Target, tRNA1(Val) (adenine(37)-N6)-methyltransferase from a Saprospiraceae bacterium: MTPVFKFKKFDVRQEKSAMKVNTDSVLLGSWVEVSDSQKILDIGTGTGLIALMMAQRNETAIIHAVEIDKDAYKEARDNFAQADWCDRLEAFHAPIQTFENGLAPYDFIICNPPFFTGGTLSENQNRSSVRHTVKLPNNELLRSARRLLSKDGRFAVVLPYLEGLRFIEMAKIYGFCLRRQANIYPRADKGINRLLIEFGLHECESVDLTDIIIYQSEASREYTEAYKKLTRAFYLKH

Starting design, a 77-residue minibinder: NAEEFARRLRSYFERYLEVVEEFGEVVDRYAEVGDSDGDEAEDLLDRIAELADNMERFVELMRFLIDVHAEQRAAAQ

Modelled complex:
Amino acid sequence: MTPVFKFKKFDVRQEKSAMKVNTDSVLLGSWVEVSDSQKILDIGTGTGLIALMMAQRNETAIIHAVEIDKDAYKEARDNFAQADWCDRLEAFHAPIQTFENGLAPYDFIICNPPFFTGGTLSENQNRSSVRHTVKLPNNELLRSARRLLSKDGRFAVVLPYLEGLRFIEMAKIYGFCLRRQANIYPRADKGINRLLIEFGLHECESVDLTDIIIYQSEASREYTEAYKKLTRAFYLKH
Amino acid sequence: NAEEFARRLRSYFERYLEVVEEFGEVVDRYAEVGDSDGDEAEDLLDRIAELADNMERFVELMRFLIDVHAEQRAAAQ
């Protein structure tokens, strides 16, 4: 694990954050449709990776990033300060449930939700002493996104396949309508392992459904052309 | 409405059946090679466990959909 991950137009220091640069965040940040957005929020920003990707892809939007972990927040802030787009990027140290500022509502909200990484209870002290990241419950994420989102805004997440299906059904309770979904396959002969999901708040007559296959075949570790094209603005070798 | 609910529930059930079918295939393959010391036997056992977990998660998803629909129907009376 390197302390700095290099992209074509920015670098990401990742020494402090529990969530390092990862494929899910790059997929989500590459896939979302943000060219018309003016106010973007990255929930649980970690290193600030998705927010930096938004700043690269959209030349005018104001981008806010919220992180509850103090050390990760400081790292994201430092990563923003070193980027060419620092004037449009701002990190906040806050729980999303109570986050407020003068720029809400947002017209695009993005989140790669963290997952629980604690140790097993059978090998550790009681549950009250778990020292790893605690996952934000999906209902709290949905409630928070609904509170912060403009009426014409969009909300996008990346999730493991089955968690994503449940999230889509739960989101309906909060008034979200599914608009776009990408099924992520590691290879064509494997099952879906991730969903990229985009919601709006208006009735959805049809869903834009696509498949993205990452690798060409089992015999080859080569990426598909579709995956390389999707991520070409970011990864050095794509 | 009932038609949309039934369509979504059937769709999830069909995905569940695909997992059940693969579970049976992997178990059958394990029966052929499971007494060996090879990595294949261990990989097959890991896959069986993964498929069992997926079946449970699909059942939980279908139950969630049913519960949400029942609550919405009751509220619409």

The site was a helical stretch of the target where Tyr161, Leu162, Leu165 and Met170 offered nonpolar surface among the charged Glu163, Arg166, Glu169 and Lys172. The binder met it with Arg8, Tyr12 and Arg15 from its first helix and Asn54, Arg57, Phe58, Leu61 and Phe64 from its second.

All structures and binding outcomes here were computed, not measured. Each mutant was made from, and compared with, the best design so far, called the parent.

## Position 67

The first swap was aspartate 67 to asparagine, at a second-helix position with no steady target contact. It appeared inconsequential for predicted binding. Asparagine made no steady contact either, so the lost charge probably mattered little to the site. The parent stayed.

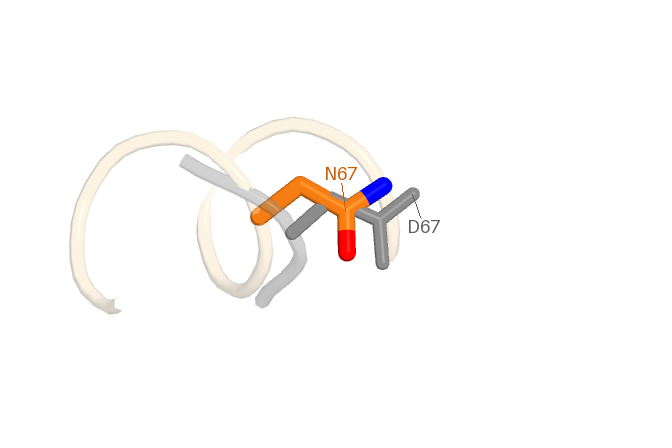
Aspartate 67 to asparagine, old side chain in gray and new in orange, with no target residue (otherwise blue) near enough to draw. Here and below, any dashes link polar atoms that lie close in one sampled model; a bond that most other predictions lack is treated as absent in the text.

## Position 64

Phenylalanine 64 to tyrosine added a hydroxyl to a ring that lay against the target's Arg166, Glu169 and Met170. By the model's reckoning, this mutant was a weaker binder than the parent. It could not be placed reliably on the target, so its contacts were unknown. The hydroxyl may have been crowded, or buried without a partner.

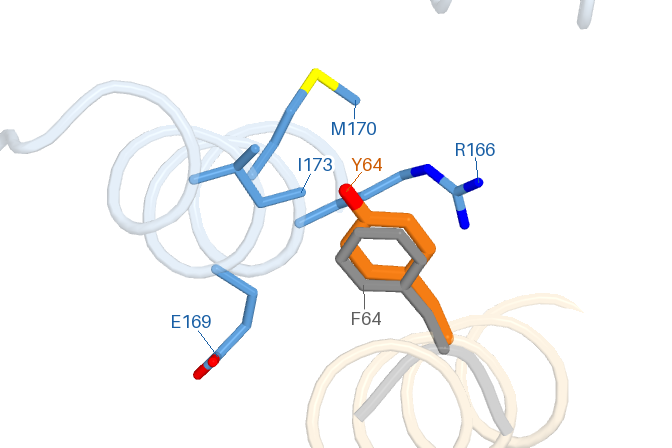
Phenylalanine 64 to tyrosine, with target Arg166, Glu169, Met170 and Ile173.

## Positions 58 and 60

Phenylalanine 58 to glutamine came with glutamate 60 to serine. The phenylalanine had rested on target Leu162, while the glutamate grazed target Arg166. The binder's predicted hold loosened, and no dependable bound arrangement emerged. Putting a polar amide against a leucine was a plausible cause, though the swaps were not separated.

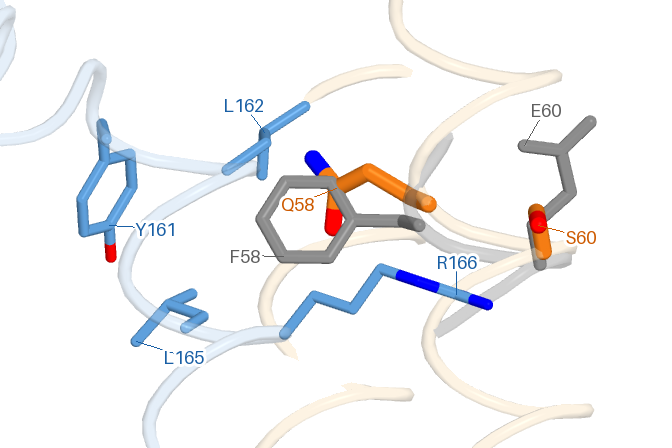
Phenylalanine 58 to glutamine and glutamate 60 to serine, with target Tyr161, Leu162, Leu165 and Arg166.

## Positions 8, 61 and 64

This mutant combined arginine 8 to glutamate, leucine 61 to arginine and phenylalanine 64 to tryptophan. Binder Arg8 had formed a salt bridge with target Glu169, Leu61 had covered target Leu165 and Arg166, and Phe64 had met target Arg166, Glu169 and Met170.

The computed result was a loss of binding relative to the parent, with the placement uncertain. Any of the swaps could have contributed: the first set like charges together, the second brought charge into nonpolar packing, and the third demanded more room.

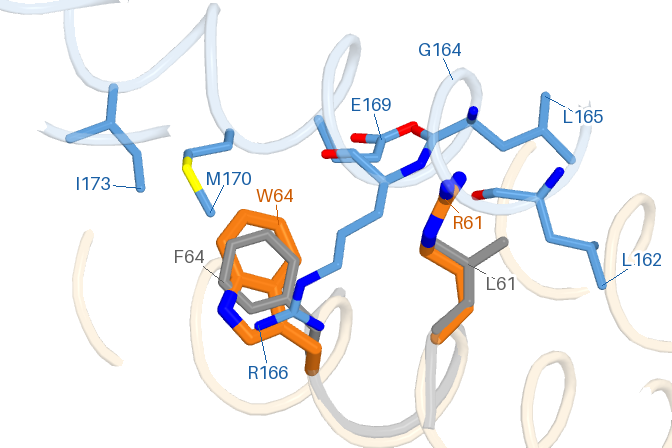
Leucine 61 to arginine and phenylalanine 64 to tryptophan, laid onto the parent's pose near target Leu165, Arg166, Glu169 and Met170.

## Positions 15 and 58

Arginine 15 to isoleucine was paired with phenylalanine 58 to leucine. The arginine had hydrogen-bonded to target Tyr161, and the phenylalanine had leaned on target Leu162. The pair was predicted to enhance affinity, and this mutant became the parent.

Binder Ile15 lightly brushed target Tyr161 and Leu165, while Leu58 kept the contact with target Leu162. Compact aliphatic side chains may have suited this nonpolar patch well enough to outweigh the lost hydrogen bond, but neither swap could be credited alone.

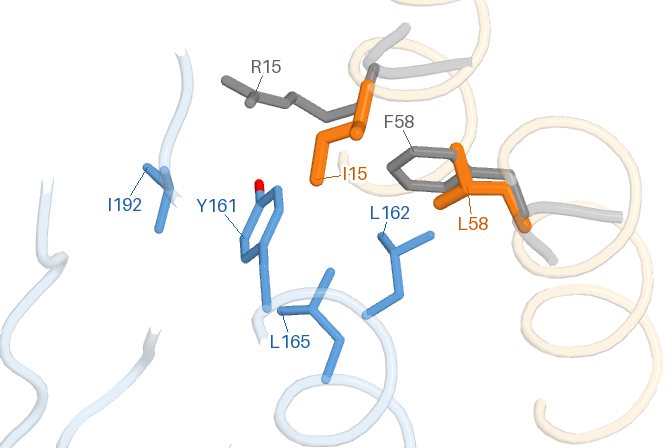
Arginine 15 to isoleucine and phenylalanine 58 to leucine, with target Tyr161, Leu162, Leu165 and Ile192.

## Position 65

Leucine 65 to tyrosine changed a residue that only skimmed target Glu169. The swap appeared strongly detrimental to predicted binding. The model gave no trustworthy complex, but a long, rigid aromatic side chain may not have fitted at this edge of the interface.

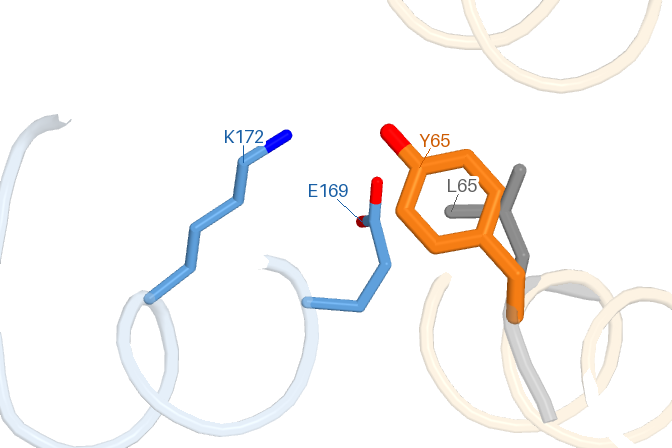
Leucine 65 to tyrosine, laid onto the parent's pose beside target Glu169 and Lys172.

## Positions 8 and 12

Arginine 8 to glutamine came with tyrosine 12 to leucine. The arginine had bridged to target Glu169 while lying against the like-charged Lys172. The tyrosine had covered target Leu165 and Glu169, hydrogen-bonding to the latter.

The model rated this mutant a far weaker binder than the parent and could not settle its position. Glutamine lacks the charge and leucine the hydroxyl, so the likely cost was the loss of polar partners for target Glu169, in unknown shares.

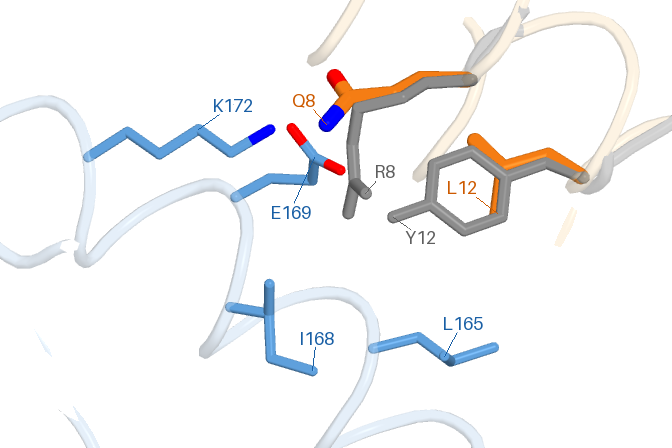
Arginine 8 to glutamine and tyrosine 12 to leucine, laid onto the parent's pose with target Leu165, Ile168, Glu169 and Lys172.

## Position 57

Arginine 57 to lysine kept the positive charge. In the parent, the arginine touched target Leu162 but no longer made its original salt bridge with target Glu163. With lysine, the modelled hold tightened, and the swap was carried forward.

Binder Lys57 stayed against target Leu162 and regained the bridge to Glu163. Its smaller charged tip perhaps reached the carboxylate more easily in this parent.

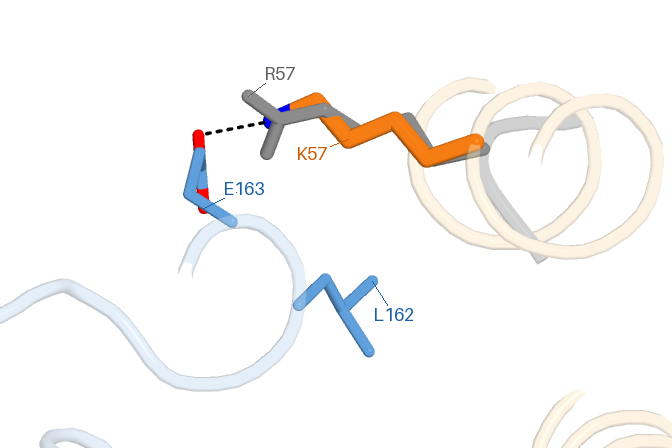
Arginine 57 to lysine, with target Leu162 and Glu163.

## Position 65 again

Leucine 65 to isoleucine reshaped the residue that glanced off target Glu169. The computed result was a gain in binding over the parent, and the swap was kept. Isoleucine sat more fully against that glutamate. Taken with the tyrosine mutant, this suggested that branching near the backbone suited the space better than extra length and bulk.

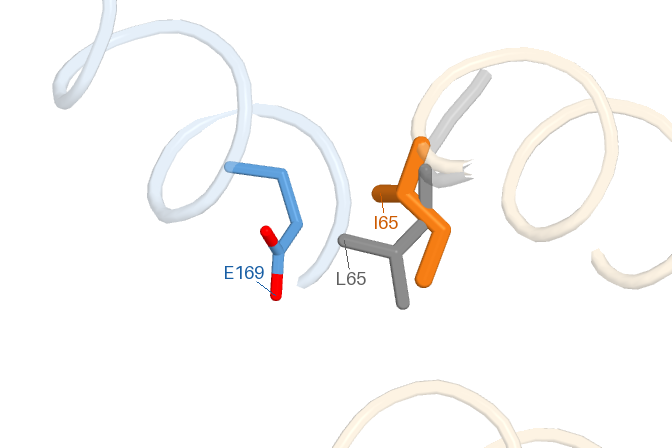
Leucine 65 to isoleucine, with target Glu169.

## Positions 4, 27 and 60

The swaps were glutamate 4 to aspartate, valine 27 to isoleucine and glutamate 60 to aspartate. Binder Glu60 had faintly touched target Arg166, and the others had no lasting target contact. The set was predicted to enhance affinity, and all three entered the parent.

The contacts did not explain the gain: Asp60 still only grazed target Arg166, and the binder's Asp4 and Ile27 remained unengaged.

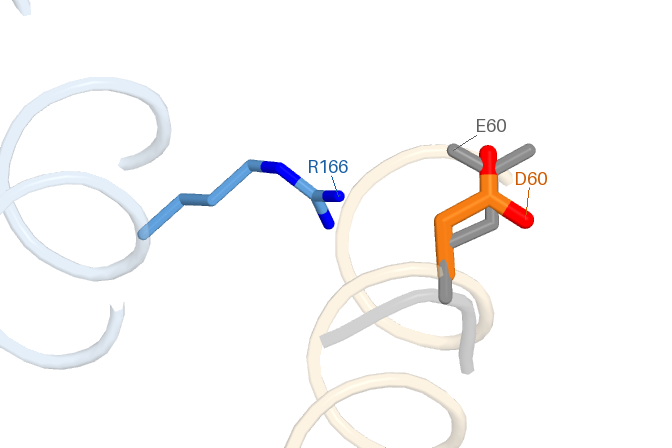
Glutamate 60 to aspartate, with target Arg166.

## Positions 12 and 58

Tyrosine 12 to leucine was combined with leucine 58 to methionine. The tyrosine had lain over target Leu165 and hydrogen-bonded to Glu169, and the leucine had met target Leu162. The pair appeared strongly detrimental to predicted binding, leaving no reliable picture of the complex.

Both mutants lacking binder Tyr12 had now fallen steeply. That pointed to its ring and hydroxyl as important, although it was never swapped alone and methionine may have added to the loss.

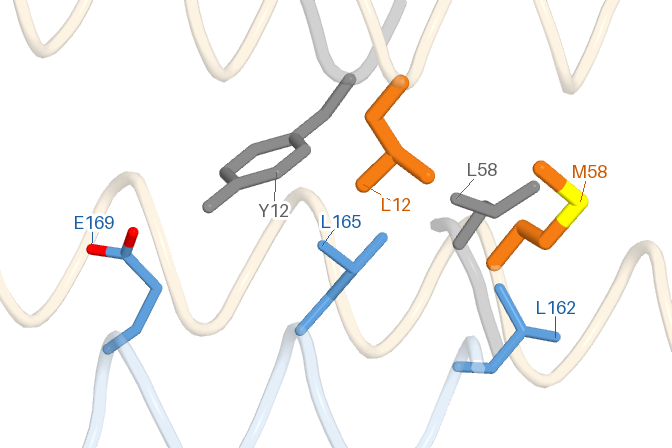
Tyrosine 12 to leucine and leucine 58 to methionine, with target Leu162, Leu165 and Glu169.

## Positions 6, 48 and 54

This mutant carried alanine 6 to valine, isoleucine 48 to leucine and asparagine 54 to aspartate. Only the asparagine had steadily touched the target, at Leu162. By the model's reckoning, it was about as good a binder as the parent, which was retained. Asp54 preserved that contact, and the two conservative swaps stayed out of the interface.

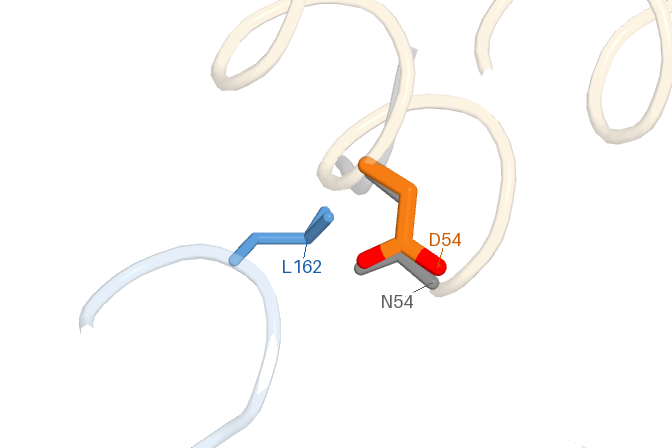
Asparagine 54 to aspartate in the triple mutant, with target Leu162.

## Position 54

Asparagine 54 to aspartate was then made alone, where the amide had rested against target Leu162. The predicted hold was essentially unchanged, and the swap was not kept. Aspartate made the same contact, suggesting that a side chain of similar size could serve here with or without a negative charge.

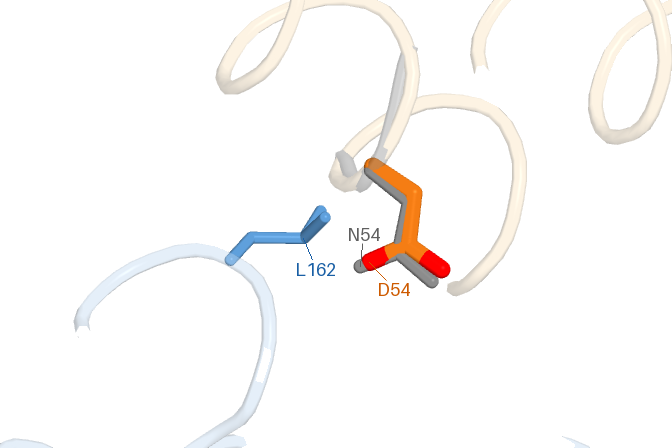
Asparagine 54 to aspartate alone, with target Leu162.

## Positions 54 and 64

Asparagine 54 to methionine came with phenylalanine 64 to tryptophan. The asparagine had adjoined target Leu162, and the phenylalanine by now reached target Ile173 as well as Arg166, Glu169 and Met170. The computed result was a large loss of binding relative to the parent.

Both new side chains kept those neighbors, but binder Arg8 lost its packing against target Glu169, and Ile15 lost the packing it had developed against target Tyr161. Added bulk on the second helix may have levered the first away, though neither swap was isolated.

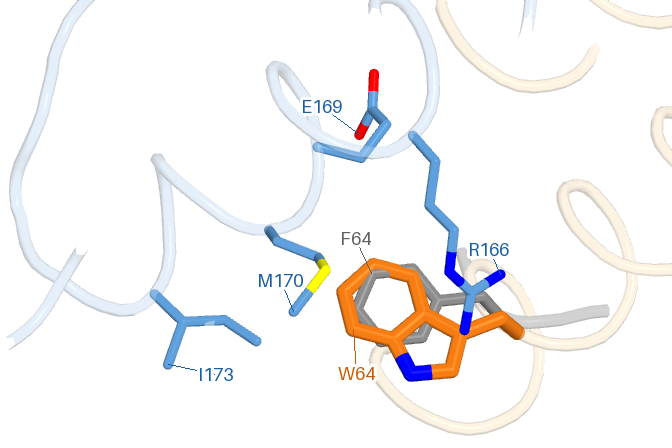
Phenylalanine 64 to tryptophan, with target Arg166, Glu169, Met170 and Ile173.

## Position 36

Serine 36 to glutamate altered a binder loop residue with no persistent target contact. The swap was predicted to be affinity-neutral, and the parent stood. The glutamate found no steady partner on the target either, which probably explained the indifference.

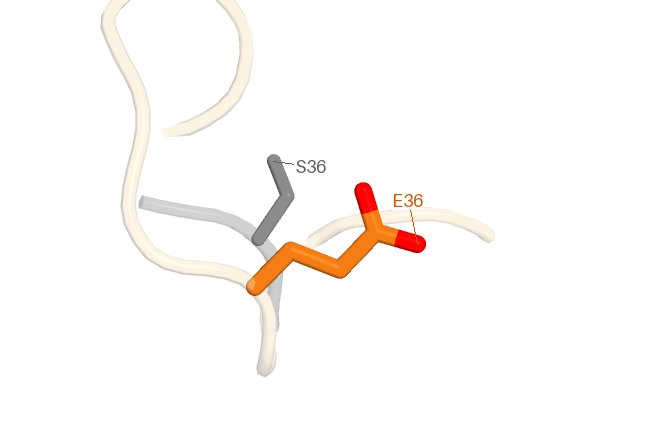
Serine 36 to glutamate, with no target residue near enough to draw.

## Position 61

Leucine 61 to valine shortened a side chain that spanned target Leu165, Arg166 and Glu169. This appeared strongly detrimental to predicted binding. Valine reached only Arg166, and packing also lapsed between binder Arg8 and target Glu169, binder Ile15 and target Tyr161, and binder Phe64 and target Arg166. Leucine's reach seemed to help seat both helices, and valine's lower helix propensity may also have counted.

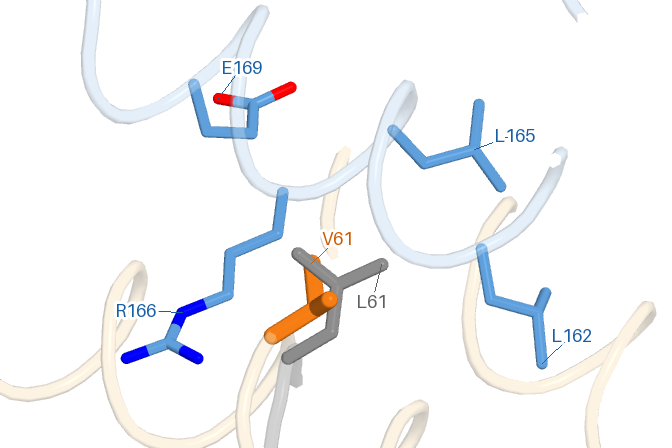
Leucine 61 to valine, with target Leu162, Leu165, Arg166 and Glu169.

## The best design and what the target favored

The best design was the parent formed by the swaps at positions 4, 27 and 60: NAEDFARRLRSYFEIYLEVVEEFGEVIDRYAEVGDSDGDEAEDLLDRIAELADNMEKLVDLMRFIIDVHAEQRAAAQ

It differed from the start by Asp4, Ile15, Ile27, Lys57, Leu58, Asp60 and Ile65. Its predicted binding was far better than the starting design's, and its interface was modelled with confidence.

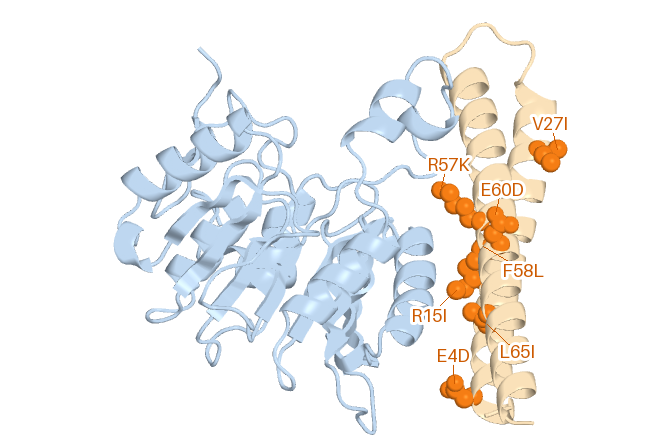
The final complex, target in pale blue and binder in pale orange, with side chains that differ from the start as orange spheres.

The predictions favored a closely fitted nonpolar center on the binder: leucine at 61 reaching across target Leu165, Arg166 and Glu169, phenylalanine at 64 extending to target Met170 and Ile173, and isoleucine at 65 against target Glu169. Isoleucine at 15 and leucine at 58, favored as a pair, covered target Tyr161 and Leu162.

Around that center, the favored designs supplied partners for the target's glutamates: a salt bridge from Arg8 and a hydrogen bond from Tyr12 to Glu169, and a salt bridge from Lys57 to Glu163. Binder position 54 accepted asparagine or aspartate, and the swaps at 6, 36, 48 and 67 made little difference.

The predictions argued most directly against shortening Leu61 to valine or placing tyrosine at 64 or 65. On the less certain evidence of combined swaps, they also disfavored giving up Arg8 or Tyr12, a polar residue at 58, a charge at 61 and tryptophan at 64.